Client: The target is a phage gp6-like head-tail connector protein. What chemical problem does this site pose?

Consultant: Its helices mix greasy and aromatic side chains with polar and charged ones. A binder has to cover the greasy parts without stranding polar groups away from water. Every structure and outcome here is computed, with no measured affinity behind it.

Client: Here is the target: MIDLSTVKQHCNIEIDFTDDDNLLNIYMKMAAQYVSNVTRRNLYYSTEDEDYKNDPQSLLVDELIIGAMLQLIGHWYENREAINIGNAASEIPITTNMLLQPYIIYGV

And the starting design, a 63-residue minibinder: SMDFDADNLTPEQRKELRAIIEANMEDLAARAKENEGKMTEKERENYKENAEFYSELMEKLKQ

The predicted pose of the binder on its target:
Amino acid sequence: MIDLSTVKQHCNIEIDFTDDDNLLNIYMKMAAQYVSNVTRRNLYYSTEDEDYKNDPQSLLVDELIIGAMLQLIGHWYENREAINIGNAASEIPITTNMLLQPYIIYGV
Amino acid sequence: SMDFDADNLTPEQRKELRAIIEANMEDLAARAKENEGKMTEKERENYKENAEFYSELMEKLKQ
Repeated sequence: MIDLSTVKQHCNIEIDFTDDDNLLNIYMKMAAQYVSNVTRRNLYYSTEDEDYKNDPQSLLVDELIIGAMLQLIGHWYENREAINIGNAASEIPITTNMLLQPYIIYGV
Repeated sequence: SMDFDADNLTPEQRKELRAIIEANMEDLAARAKENEGKMTEKERENYKENAEFYSELMEKLKQ
């Protein structure tokens, strides 16, 4: 899982400001699910995971995937008030989808 | 199974999170409908897992 301090740094949140920590942890899980859905792959955080080694549709969460996940989390955090009141700010940033394109497995 | 701490969210955080989850669920449903009848079994399983994730999360937010 992405380190919470990295998420807070990305969102410009002071390390000692913990009021949103639980919210951010949930966003981290949601970002992983979004990436898994878009790429059609199962996410793994370590090359030492035996399930990773045996999964032909695996995706290692590397720096590029972390970057895409951070963009998702930052988008949701920065726009949480606008999304909460029904504004159109709920759309995923184009740059996030561009980062994920090389990893997508299309059905055959 | 989800491992997250929904119990320590403020009412405002719960409302904010619920709105984002609903938006993501709508996007997921739209993609599934667009691909209706054209999905492989693996793709259907992936959509089901994502739907179950969001459903479980919403249930925990009601507690």

Assume M2W+I20L is introduced. Is binding predicted to drop?

Consultant: No, it's predicted to rise, and this becomes the working design. In the binder's first helix, M2 has no lasting contact, whereas W2 lies against the target's K29. In the second helix, L20 meets the same target residues as I20: Y27, M30, W76 and I83. Extra surface from the tryptophan or a better-fitting leucine could be responsible.

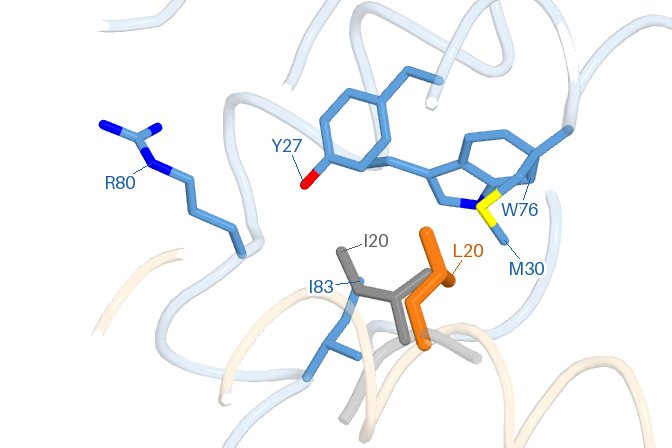
I20L beside target Y27, M30, W76 and I83, with the old side chain gray, the new one orange and the target's residues blue. Here and below, any dashes link polar atoms that lie close in one sampled model; some don't hold up in repeat predictions, and the text doesn't count them.

Client: Is predicted binding preserved in the D3E+D5E variant?

Consultant: Yes, essentially preserved, so the working design stands. Neither residue at binder position 3 engages the target. E5 keeps D5's contacts with target N22, N25 and I26 but loses the hydrogen bond to N25, which therefore looks dispensable.

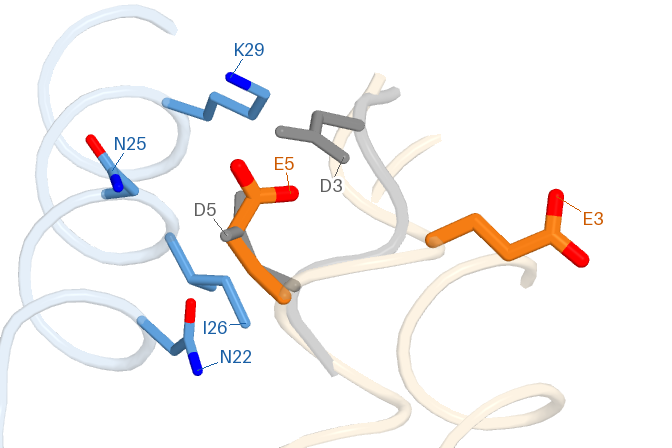
D3E+D5E with target N22, N25, I26 and K29.

Client: What verdict would you give L20A+K42E?

Consultant: Unfavourable; predicted binding goes down, and both are dropped. Alanine hardly reaches target Y27, M30, W76 and I83, which leucine covers. In the binder's third helix, E42 trades glancing contacts for one with target V108. Uncovering the hydrophobic patch is the likelier cost, though neither change is isolated.

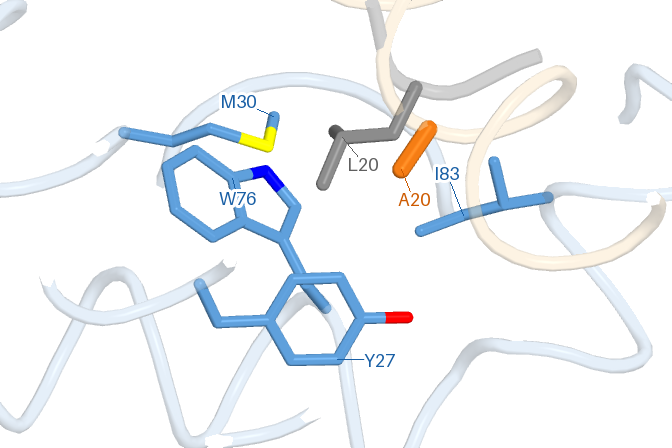
L20A with target Y27, M30, W76 and I83.

Client: Assume A6L+L28P goes in. Is binding expected to drop?

Consultant: Yes, it's predicted to drop, so neither stays. L6 presses on target I26, which alanine just brushes, but the binder's D5 loses contact with target N22. P28 gives up leucine's contact with target N37, and proline may disturb the second helix by removing a backbone hydrogen bond donor.

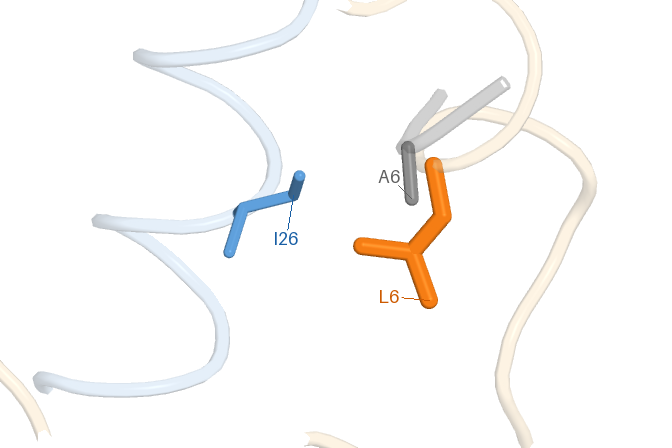
A6L with target I26.

Client: Does modelled binding hold up with N46P+L57F?

Consultant: No, it's reduced, and the pair is set aside. Both sit in the binder's third helix. P46 stays near target R40 but cannot make asparagine's hydrogen bond to S36. F57 touches target I26 but loses leucine's contact with M30. The binder's N50 also lets go of target Q33 and N37, suggesting a displaced helix.

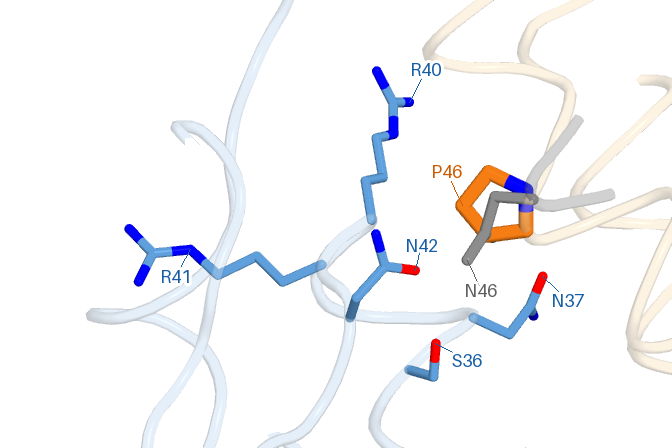
N46P with target S36, N37 and R40.

Client: Your verdict on D5L+E43W?

Consultant: Neutral; predicted binding is flat, and neither is kept. L5 loses the hydrogen bond to target N25 but retains the surrounding contacts and adds K29. W43 still rests against target R40, without glutamate's salt bridge. Either those polar links matter little, or added nonpolar contact compensates.

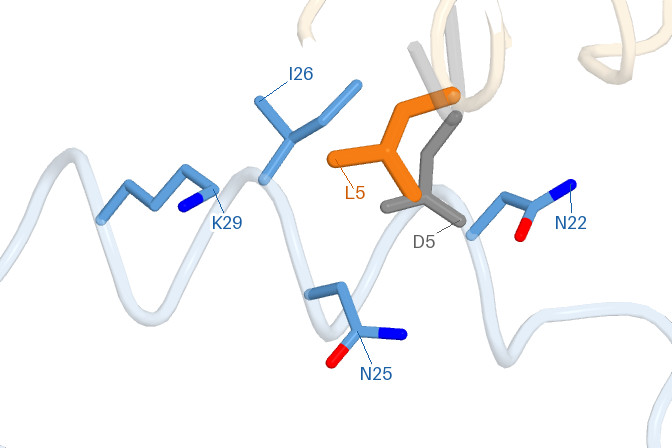
D5L with target N22, N25, I26 and K29.

Client: Suppose we introduce E12K+A19P. Does predicted binding fall?

Consultant: No, it rises, and both join the working design. In the binder's second helix, K12 gives up glutamate's hydrogen bond to target N84 and grazes E81. P19 leaves alanine's target partners, I83 and N84, and skims I85. Lysine near an acid may help, but these faint contacts don't really explain the gain.

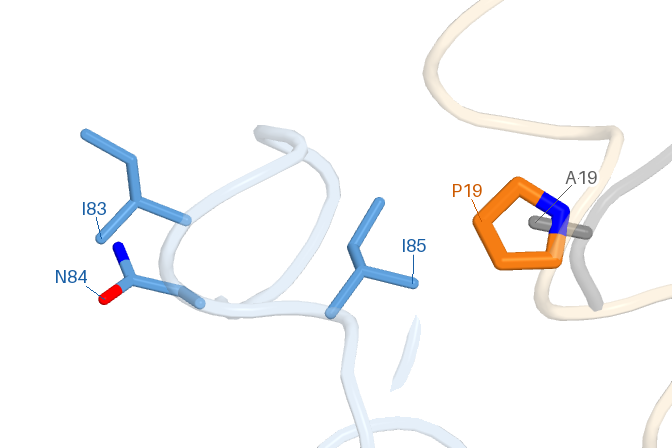
A19P with target I83, N84 and I85.

Client: Is predicted binding preserved with L20M?

Consultant: Yes, essentially, and leucine stays. M20 keeps leucine's current contacts with target W76 and A89 but loses Y27 and M30, while the binder's L17 picks up M30. The patch seems to tolerate different sizeable hydrophobic residues.

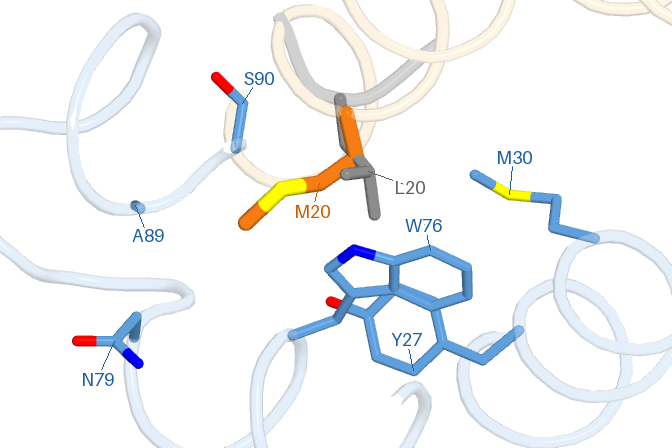
L20M with target Y27, M30, W76 and A89.

Client: How would you judge R31Y+E56A?

Consultant: Unfavourable; modelled binding goes down, so neither is adopted. The binder's R31 lies along target N37 and V38. Tyrosine instead hydrogen-bonds to target R40, and the binder's N35 and K38 lose their hold on that arginine. Binder position 56 has no stable contact either way, so I suspect the tyrosine, without proof.

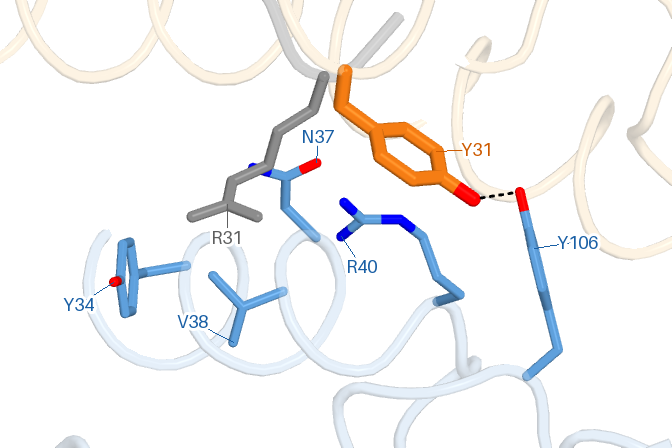
R31Y with target N37, V38 and R40.

Client: Assume N35E is introduced. Is binding predicted to drop?

Consultant: Yes, it is, and asparagine stays. N35, late in the binder's second helix, touches target R40, and glutamate adds a salt bridge there. But the binder's K38 loses its backbone hydrogen bond to R40, and its R31 leaves target N37. The new charge pair apparently fails to repay that rearrangement.

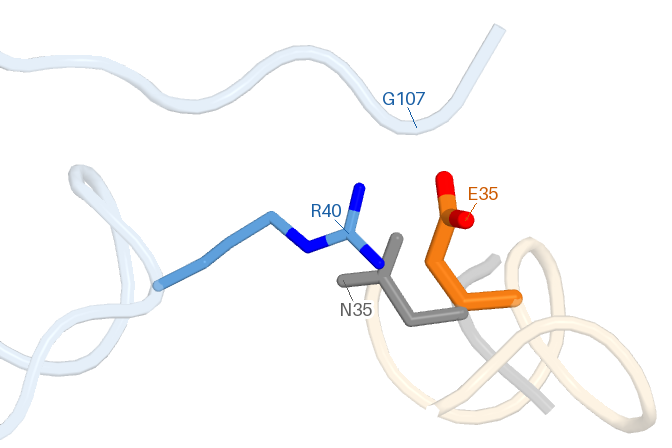
N35E with target R40 and G107.

Client: Does predicted binding survive K15E?

Consultant: Yes, it's essentially unchanged, and so is the working design. The binder's K15 now has no persistent contact, and glutamate merely brushes target I83. Charge probably matters little this far out on the rim.

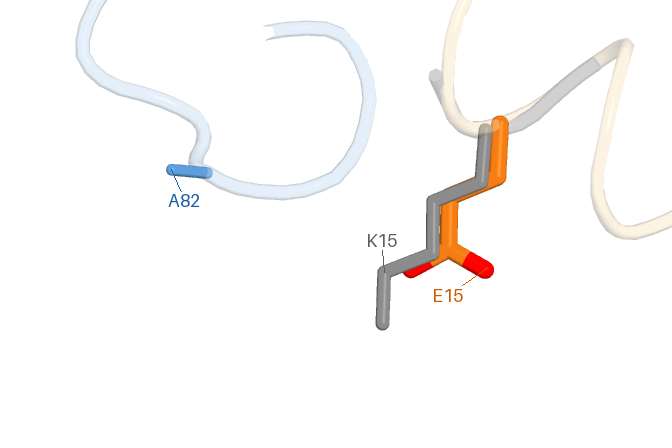
K15E with target A82.

Client: And the verdict on A23S?

Consultant: Neutral; computed binding is flat, so alanine remains. Both residues, midway along the binder's second helix, only graze target S90, and the added hydroxyl finds no hydrogen bond to the target.

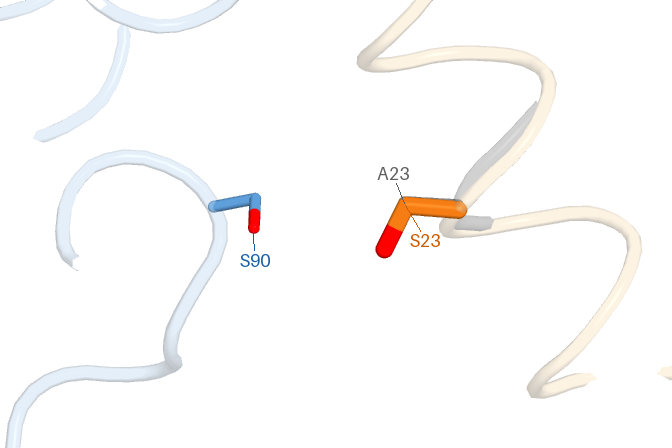
A23S with target S90.

Client: Assume we make N24L. Is binding expected to weaken?

Consultant: No, it's predicted to strengthen, and L24 enters the working design. Asparagine touches target M30; leucine reaches both M30 and W76, one helical turn from the binder's L20. This change comes alone, so the credit is its own. It plausibly replaces an amide that is costly to bury with a side chain suited to greasy neighbours.

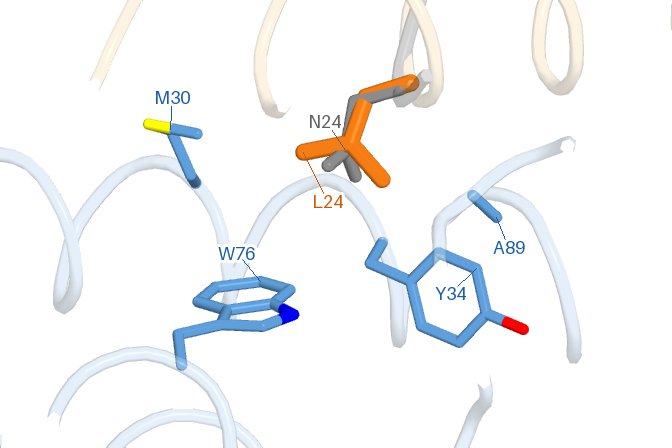
N24L with target M30, Y34, W76 and A89.

Client: Is modelled binding preserved in D27V+R31W?

Consultant: No, it's reduced, and both are discarded. V27 loses aspartate's faint contact with target Y34. W31, like the earlier tyrosine, moves from target N37 and V38 to R40, and the binder's N35 and K38 again lose R40. That suggests rings here crowd out their neighbours, although both aromatic variants carry another change.

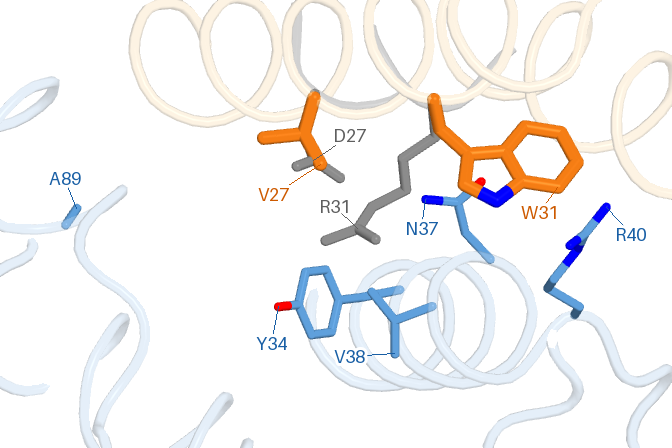
D27V+R31W with target Y34, N37, V38 and R40.

Client: What verdict does A6E get?

Consultant: Unfavourable; predicted binding goes down, so A6 stays. Glutamate loses alanine's light touch on target I26, and the binder's D5 comes away from target N22 and N25. Leucine here also accompanied the loss of D5's N22 contact, so larger residues may unsettle the first helix.

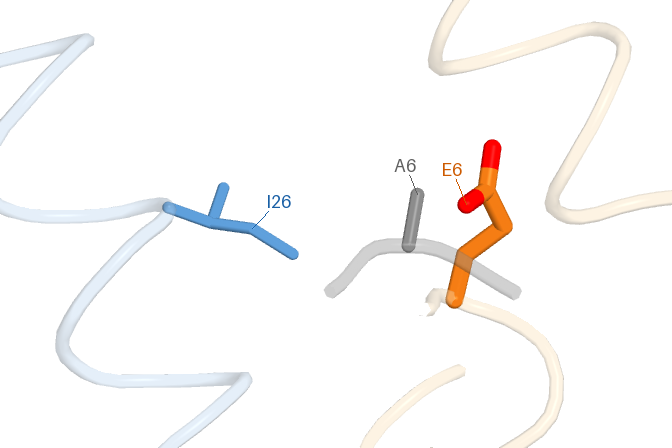
A6E with target I26.

Client: Assume K12R+P19R is introduced. Is binding predicted to drop?

Consultant: Yes, sharply, and neither is carried forward. In the working design, K12 now forms a salt bridge with target E81, and P19 sits against target I85. R12 keeps the bridge but brings its positive charge close to target R80, while R19 leaves I85 and hardly touches I83. Repulsion and lost packing could both contribute.

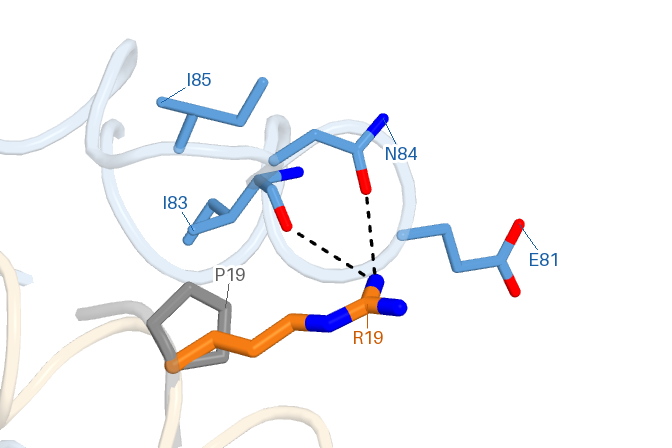
P19R with target E81, I83, N84 and I85.

Client: Which design is best overall?

Consultant: The one carrying M2W+E12K+A19P+I20L+N24L. It is predicted to bind far better than the start, with a confidently modelled interface.

Its sequence is: SWDFDADNLTPKQRKELRPLIEALMEDLAARAKENEGKMTEKERENYKENAEFYSELMEKLKQ

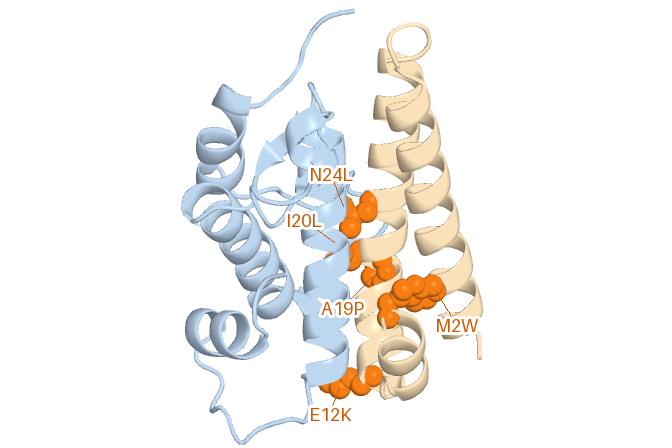
The whole final complex, with the target pale blue, the binder pale orange and side chains that differ from the start as orange spheres.

Client: So what does this target want from a binder?

Consultant: The predictions favour a hydrophobic centre, with binder L9, L17, L20, L24 and F53 spread over target L23, I26, Y27, M30 and W76. Leucine at 24 has the clearest support, and 20 appears to need a sizeable nonpolar residue. W2 against target K29, K12 beside E81 and P19 on I85 belong to improved designs, though each arrives with a partner.

Around that centre, they favour keeping the binder's polar contacts: Q13 with target D19 and D20, R31 along N37 and V38, N35 and K38 at R40, N46 with S36, and N50 with N37. Binder positions 3, 5, 15, 23 and 43 look tolerant of the changes tried.

They argue against glutamate at binder position 6 or 35. Less certainly, because these come in pairs, they discourage leucine at 6, alanine at 20, aromatics at 31, proline at 28 or 46, and arginines at 12 and 19. A new salt bridge or hydrogen bond seems a poor bargain when it displaces neighbouring contacts.